Minibinder design against aphid listerin

The target was the E3 ubiquitin-protein ligase listerin from Aphidini, possibly a single domain of it.

Target sequence: MVFVQVNLYENRGILIVSYMIEETAVDITIQMANNHPLGLIKVSSDKSMINMSQWKGWLKQLALFFSHQNGSIIDGIYLWKLNITKKFDGVEECYICYSILHNSNYQLPKSACRTCHKKFHSSCLYKWFVTSNKSTCPICRNLF

Starting binder: SSDEELIKELEEIAKEAKSAKNKKEIKKAIKKFDKVVRKIRKKGASKRLIKTLRQTQHILIIYKLNQ

A model of the two together, with the target as the first chain:
Amino acid sequence: MVFVQVNLYENRGILIVSYMIEETAVDITIQMANNHPLGLIKVSSDKSMINMSQWKGWLKQLALFFSHQNGSIIDGIYLWKLNITKKFDGVEECYICYSILHNSNYQLPKSACRTCHKKFHSSCLYKWFVTSNKSTCPICRNLF
Amino acid sequence: SSDEELIKELEEIAKEAKSAKNKKEIKKAIKKFDKVVRKIRKKGASKRLIKTLRQTQHILIIYKLNQ
């Protein structure tokens, strides 16, 4: 379940929207112009999240929603909630770090063991192979 | 409408959102808010009206997301 927290910084015209996925927060910054609703609405996110193609696409979609479809901020926040919820539907946690989103690179656990089908973050799995001097699954111990 | 009228309207919208019993009532409050936004876009707004707008928008977001 995705929990959403919204903080308004009235003097700066900033809304910080935190999308909580378990222990990990994904933050979007919505900057309103001083003359809102007349001015542009700007959206930004953490640079590391923006480099993921799915997140970059959603951020662009949100910007277009505000600028070309006259979408409200309220509906935009809800649209992003739906996109994040759908993205994580049915996603299992990494069986090394027990998180859905990797704490530092925000990747999903997409590397699956060919034998037991348990999924791991690629970075977690790489660290396991290096530290164990093995190419075996951390869970079932079969060759990965 | 004057800025005073729009401020009063925004304050009533916030009250409607806080007392809403279901998704339909929140949606209705948001539609009223969007109409006020469109009026402001046509004529502009004082700093006081913009502050009220931001506060009402924040309330609507909270109650929309908590459904």

All structures and changes in binding described here were computer predictions, and none was measured in the lab.

The first candidate carried V37G and K51A, and was predicted to be tolerated. In the binder's second helix, Val37 had rested against target Pro37, which glycine only grazed. In the third helix, Ala51 sat more snugly against target Glu10 than lysine had. The small loss and small gain may have cancelled. The starting design remained the template, the best design so far and the basis for further swaps.

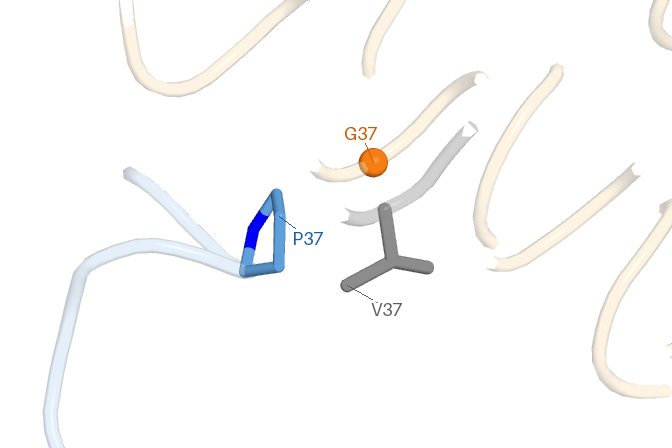
V37G beside target Pro37, with the old side chain in gray, the new one in orange and target residues in blue. Only one of the repeated predictions is pictured each time, with dashes for its possible hydrogen bonds; a bond that most other predictions lack is treated as absent in the text.

G44L with L60Y was predicted to be severely damaging. Binder Gly44, in a loop, had just reached target Leu38, while Leu60 in the third helix lay against target Ile74. The candidate could not be placed reliably on the target. Tyrosine may have been too large beside Ile74, or the loop may have needed glycine's flexibility.

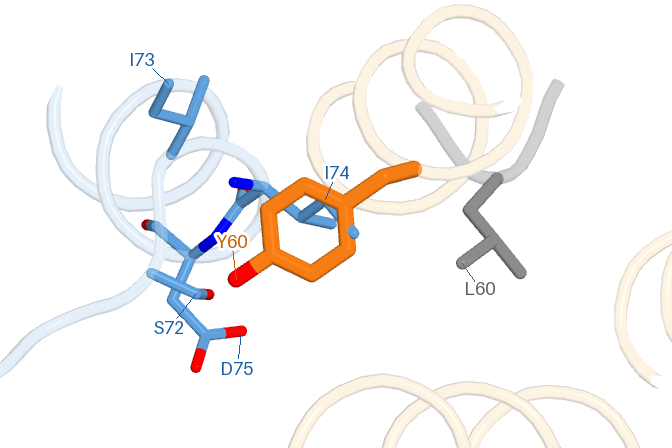
L60Y overlaid on the template's pose, with target Ser72, Ile73, Ile74 and Asp75.

With K51R and I61L, predicted affinity rose. Arg51 made fuller contact with target Glu10, an acidic partner suited to its positive charge. In the third helix, Leu61 kept isoleucine's hydrophobic neighbours, target Val6, Ile74 and Ile77, perhaps fitting them better because it branches farther from the backbone. Binder Asn66 also gained a hydrogen bond to the backbone of target Val4. Neither swap could be credited alone, and both entered the template.

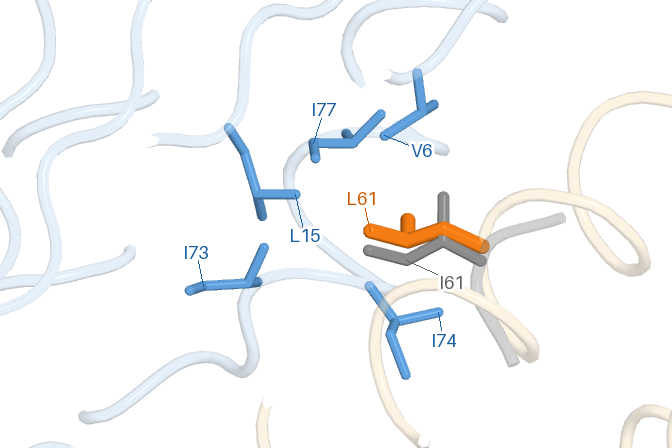
I61L among target Val6, Leu15, Ile73, Ile74 and Ile77.

The candidate with R41Q and R51G underperformed in silico. Gln41, in the second helix, still lay against target Pro37 and Leu38 as arginine had, but Gly51 had no lasting contact with target Glu10. Losing that contact, removing positive charge or loosening the helix with glycine could each have contributed. The template was unchanged.

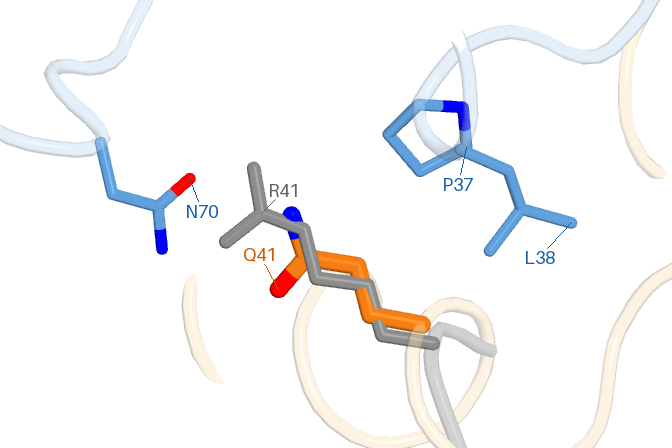
R41Q near target Pro37, Leu38 and Asn70.

F33K and H58N made the binder less likely to bind, by the model. Phe33 in the second helix had covered target Ile74, whereas lysine only brushed it and Ser72. His58 in the third helix had hydrogen-bonded to the backbone of target Val6 and touched Val6 and Leu8; asparagine merely skimmed Leu8, Glu10 and Leu15. Binder Leu53 gained contact with target Pro37, but the Asn66 hydrogen bond disappeared. Poorer cover of the hydrophobic surface was a plausible cause, and neither swap was kept.

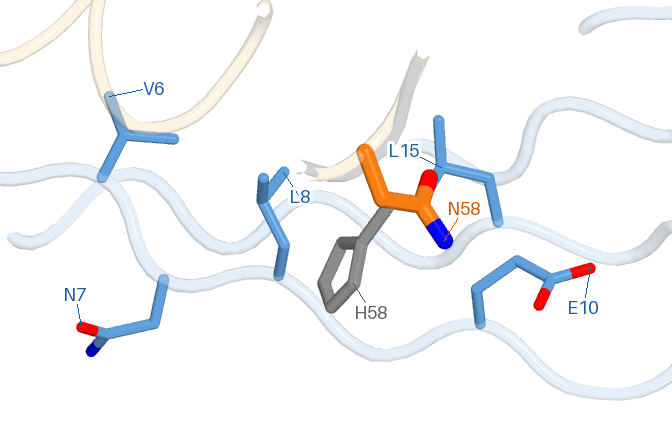
H58N with target Val6, Asn7, Leu8, Glu10 and Leu15.

For F33W with R41F, the predicted effect was strongly negative. No dependable complex emerged, so the new contacts were unknown. Tryptophan added bulk where Phe33 had met target Ile74, and a rigid ring replaced the flexible arginine that had lain along target Pro37 and Leu38. Either could have spoiled the fit of the second helix.

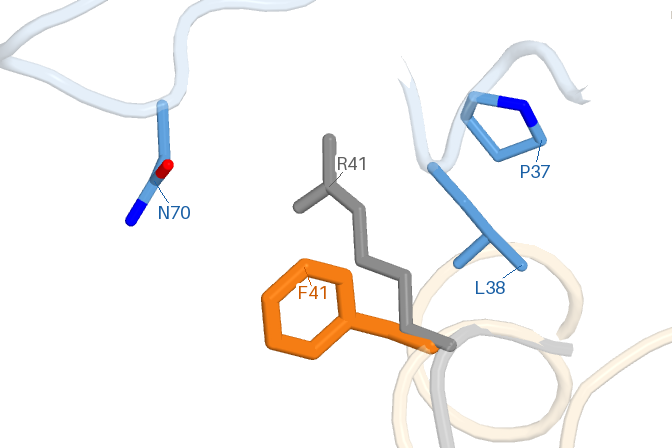
R41F near target Pro37, Leu38 and Asn70.

L53V and L61E sent predicted affinity sharply down. Binder Leu53 had only lightly touched target His36 and Pro37, while Leu61 had nestled among target Val6, Ile74 and Ile77. The model found no convincing placement for this candidate. Glutamate was the likelier culprit, since burying a charge among hydrophobic side chains is costly, although valine is also a poorer helix former than leucine.

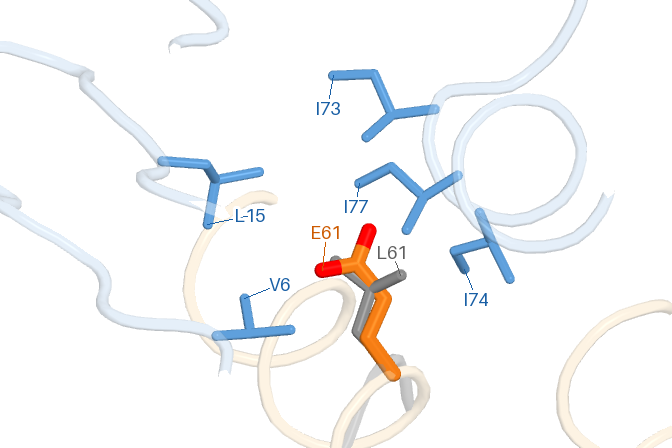
L61E overlaid on the template's pose, with target Val6, Leu15, Ile73, Ile74 and Ile77.

The candidate with I50S and R54A outperformed the template by a wide margin in silico. Both positions lay early in the third helix. Ile50 had leaned on target Asn35, whereas serine hydrogen-bonded to the backbone of target Asn34 and His36. Arg54 had touched target Met32 and bonded to the backbone of Ala33; alanine gave up that bond but met both Leu8 and Met32. Binder Leu53 settled against target His36 and Pro37, though the Asn66 hydrogen bond was lost. The smaller side chains probably let the helix sit closer, and the pair was carried forward.

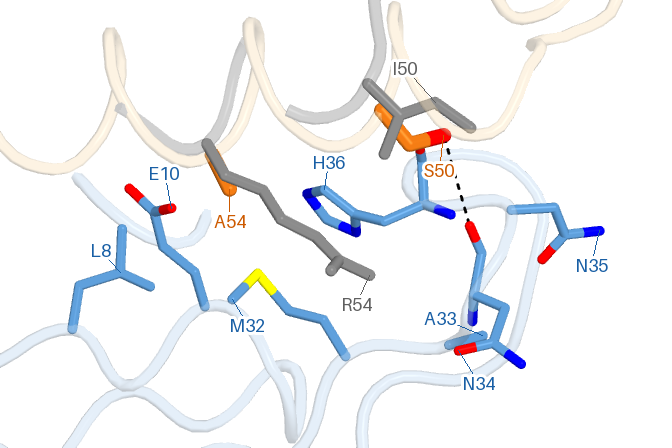
R54A and I50S with target Leu8, Glu10, Met32, Ala33, Asn34, Asn35 and His36.

R41E with L61F was predicted to be highly damaging, and the binder's position on the target became uncertain. Glutamate reversed the charge beside target Pro37 and Leu38, while phenylalanine put a broad ring where leucine had fitted among target Val6, Ile74 and Ile77. The two effects could not be separated.

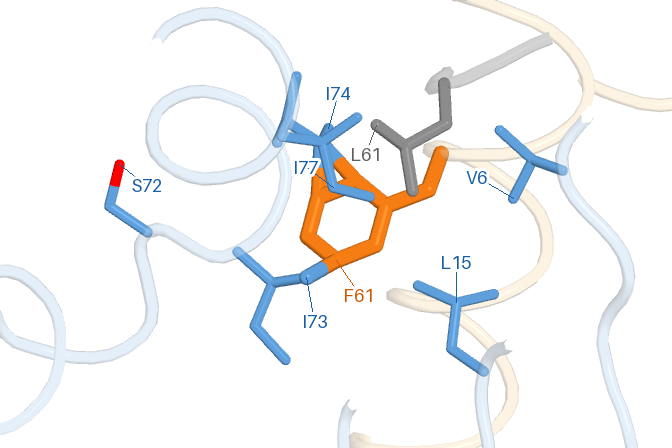
L61F among target Val6, Leu15, Ser72, Ile73, Ile74 and Ile77.

Given I30T and G44E, the binder was much less likely to bind, by the model. Thr30, in the second helix, actually touched target Ile74 more than isoleucine had, and binder Lys64 reached it too. Glu44 lost glycine's faint contact with target Leu38, and binder Ser50 lost its bond to the backbone of target His36. These modest shifts did not readily explain so large a drop, though replacing the loop glycine may have disturbed the start of the third helix.

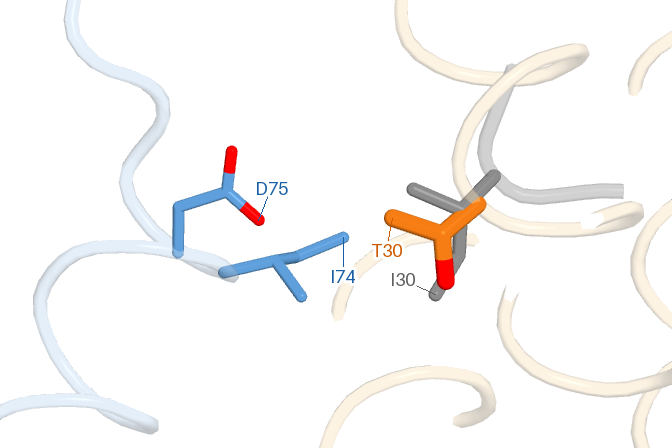
I30T beside target Ile74 and Asp75.

Predicted affinity fell with R51H and L65F. His51 lost arginine's light touch on target Glu10. Near the binder's C-terminus, Phe65 kept leucine's contacts with target Val4, Ile77 and Tyr78 and added Val6, but lost a backbone hydrogen bond to target Lys81. Binder Arg41 gained a bond to the backbone of target Asn70, and Leu61 reached target Leu15. However, Ala54 left target Leu8 and Gln55 left target Glu10, suggesting that the helix had shifted unfavourably. The template stayed as it was.

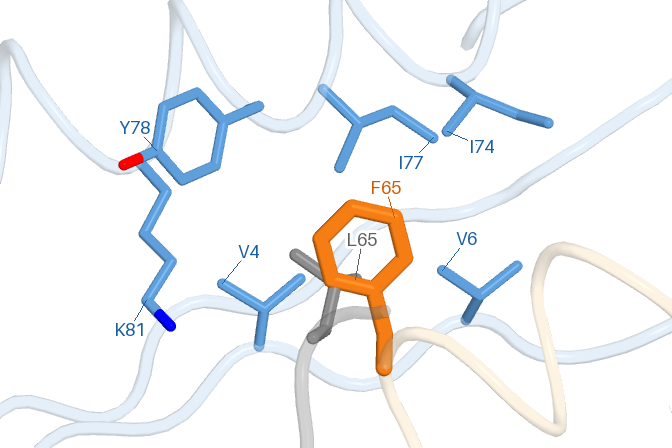
L65F with target Val4, Val6, Ile74, Ile77, Tyr78 and Lys81.

Q57M with K64L was predicted to be advantageous. In the third helix, Met57 retained glutamine's contacts with target Ile73 and Ile74 and extended to Met32. Leu64 lay against target Tyr78, as lysine had, and binder Asn66 regained its bond to the backbone of target Val4. Both swaps put nonpolar side chains against largely nonpolar partners, which probably explained their joint benefit. This candidate became the template.

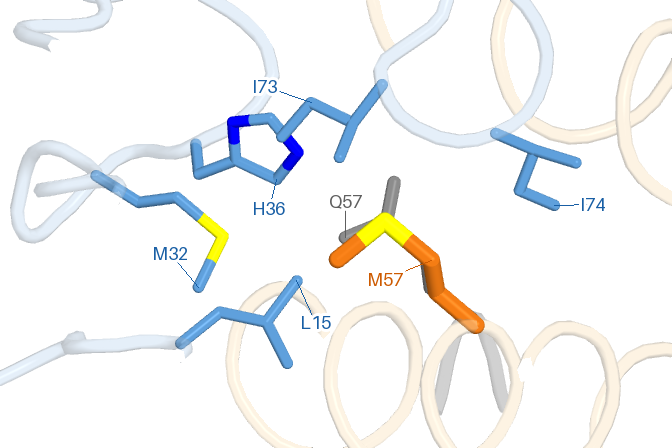
Q57M among target Leu15, Met32, His36, Ile73 and Ile74.

R51K and L64I left predicted affinity essentially level. Lys51 formed a salt bridge with target Glu10, which arginine had only grazed, and Ile64 preserved the contact with target Tyr78. Binder Lys23 also hydrogen-bonded to that tyrosine. The added polar contacts brought no net gain, perhaps because water competed for them, and the swaps were not adopted.

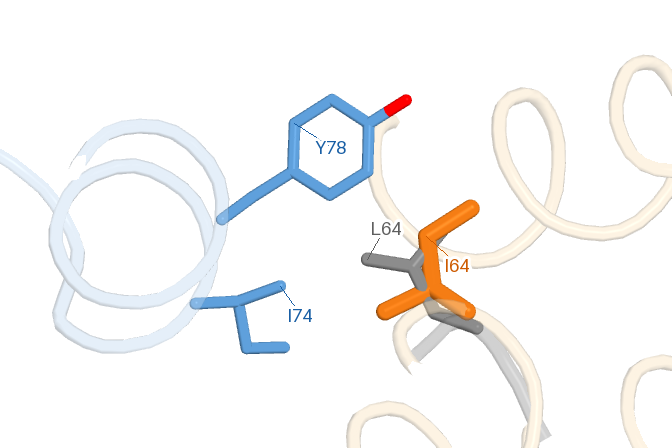
L64I beside target Ile74 and Tyr78.

The predicted effect of R41M with H58F was negative. Met41 kept arginine's contacts with target Pro37 and Leu38 but had no charge. Phe58 touched target Val6, Asn7 and Leu8, yet could not make histidine's hydrogen bond to the Val6 backbone. Binder Leu61 also reached target Leu15. The extra contact evidently did not compensate, possibly because of the missing charge or because a nonpolar ring covered a polar backbone group.

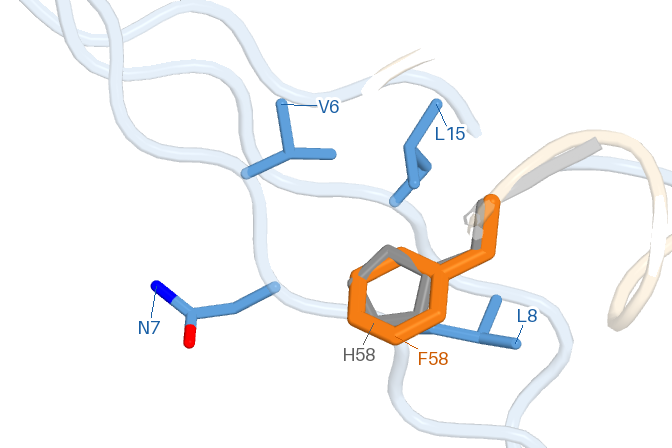
H58F with target Val6, Asn7, Leu8 and Leu15.

Combining R41V and H58T gave a candidate that underperformed badly in silico, with no trustworthy binding arrangement. Valine offered far less reach toward target Pro37 and Leu38 than arginine, and threonine was probably too short for histidine's bond to target Val6. Both new residues also branch next to the backbone, which tends to destabilise helices.

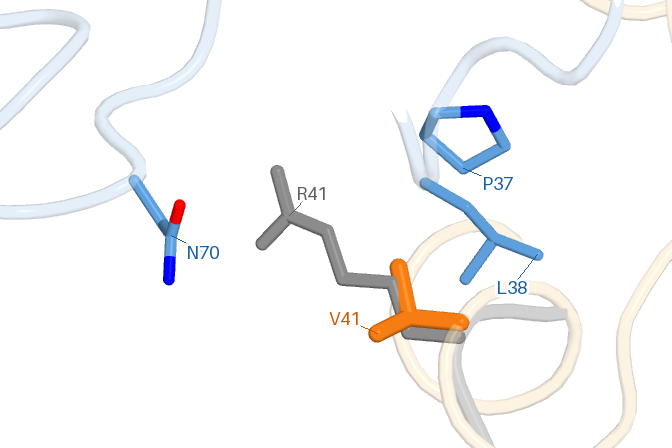
R41V overlaid on the template's pose, with target Pro37, Leu38 and Asn70.

Q55T with L61F caused a steep fall in predicted affinity. Thr55 lost glutamine's hydrogen bond to target Glu10, only skimming it and Leu8. Phe61 added target Ile73 to leucine's partners, but binder Leu65 came away from target Ile77 and Tyr78. Binder Ser50 and Ala54 gained contact with target Asn35 and Met32 respectively, and binder Asp34 moved away from the like-charged target Asp75, without rescuing the candidate. The ring may have levered the helix end outward, consistent with the earlier poor showing of a candidate containing L61F.

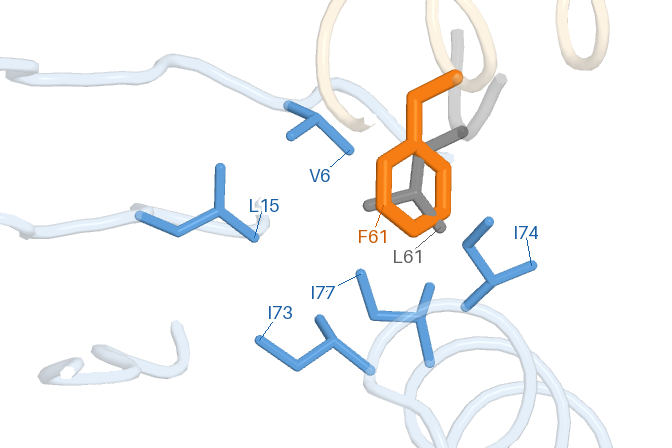
L61F among target Val6, Leu15, Ile73, Ile74 and Ile77.

Q55R and H58A were predicted to be tolerated. Arg55 replaced glutamine's hydrogen bond to target Glu10 with a salt bridge. Ala58 kept contact with target Leu8 but lost the bond to Val6, while binder Ile62 moved against target Val6 and Ala54 against target Met32. These gains may have offset the missing histidine. With no clear improvement, the template was retained.

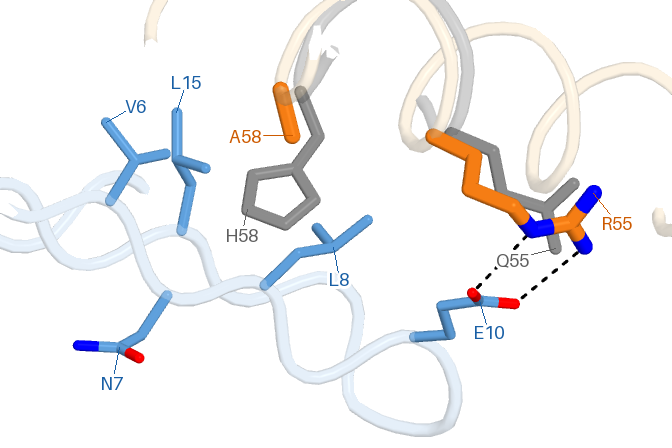
H58A and Q55R with target Val6, Asn7, Leu8, Glu10 and Leu15.

By the model, M57T with L61W was far less likely to bind, and the complex could not be modelled with confidence. Threonine shortened the side chain that had spanned target Met32, Ile73 and Ile74. Tryptophan was larger still than phenylalanine at the site bounded by target Val6, Ile74 and Ile77. A gap next to an overfilled site was a reasonable explanation.

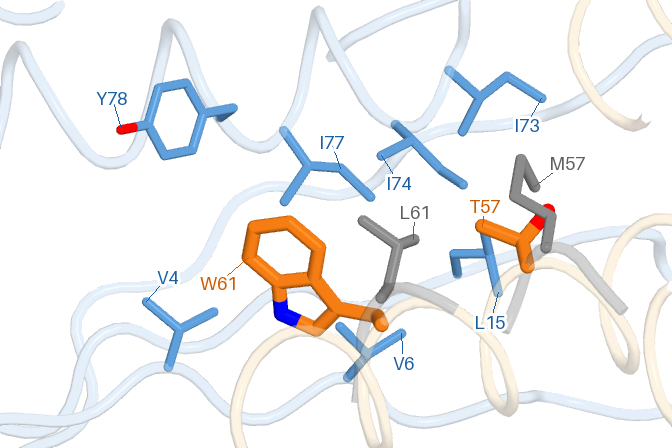
L61W and M57T with target Val4, Val6, Leu15, Ile73, Ile74, Ile77 and Tyr78.

R41K with H58A had no appreciable predicted effect. Lys41 preserved both the positive charge and the contacts with target Pro37 and Leu38. Ala58 only brushed target Val6, Leu8 and Leu15, and binder Leu61 lost Val6. Binder Ile62 took up that contact, Gln55 reached target Leu8, and Lys23 bonded to target Tyr78. Histidine's hydrogen bond again appeared dispensable, perhaps because alanine left room for its neighbours to adjust. Neither swap was carried forward.

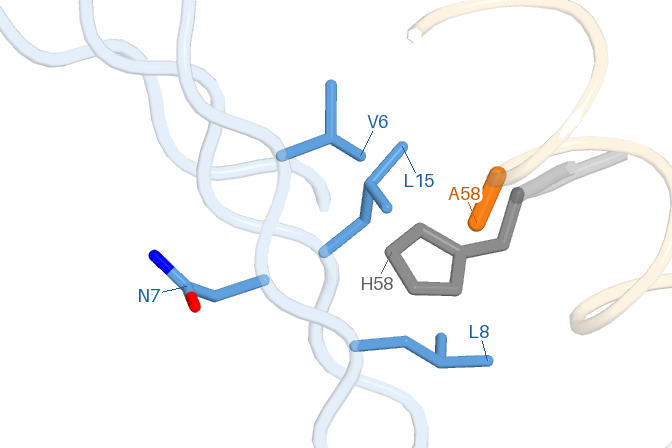
H58A with target Val6, Asn7, Leu8 and Leu15.

The best design overall was the template holding I50S, K51R, R54A, Q57M, I61L and K64L. It far outperformed the starting binder in silico, and its interface was predicted with confidence.

Final binder: SSDEELIKELEEIAKEAKSAKNKKEIKKAIKKFDKVVRKIRKKGASKRLSRTLAQTMHILLIYLLNQ

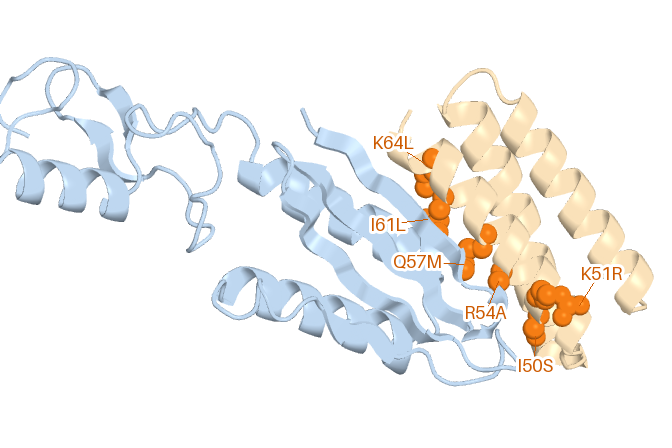
The whole final complex, with the target in pale blue, the binder in pale orange and side chains that differ from the start as orange spheres.

The predictions favoured a third helix that laid medium-sized hydrophobic side chains along the target: Met57 against target Met32, Ile73 and Ile74, Leu60 against Ile74, Leu61 among Val6, Ile74 and Ile77, leucine or isoleucine at 64 against Tyr78, and Leu65 against Val4, Ile77 and Tyr78. They also favoured small residues early in that helix, with Ser50 bonding to the backbone of target His36 and Ala54 close to target Leu8. Target Glu10 was well served by glutamine or arginine at binder position 55, although salt bridges to it brought no net predicted gain. Position 58 accepted histidine or alanine.

From the second helix, the predictions favoured keeping Ile30 and Phe33 over target Ile74, and a long, positively charged arginine or lysine at 41 along target Pro37 and Leu38. Every candidate with another residue at 41 underperformed in silico, as did those replacing the loop's Gly44. Because swaps always came in pairs, these preferences remained inferences. The changes the predictions most consistently argued against were aromatic rings at binder positions 60, 61 and 65, and a charge at 61.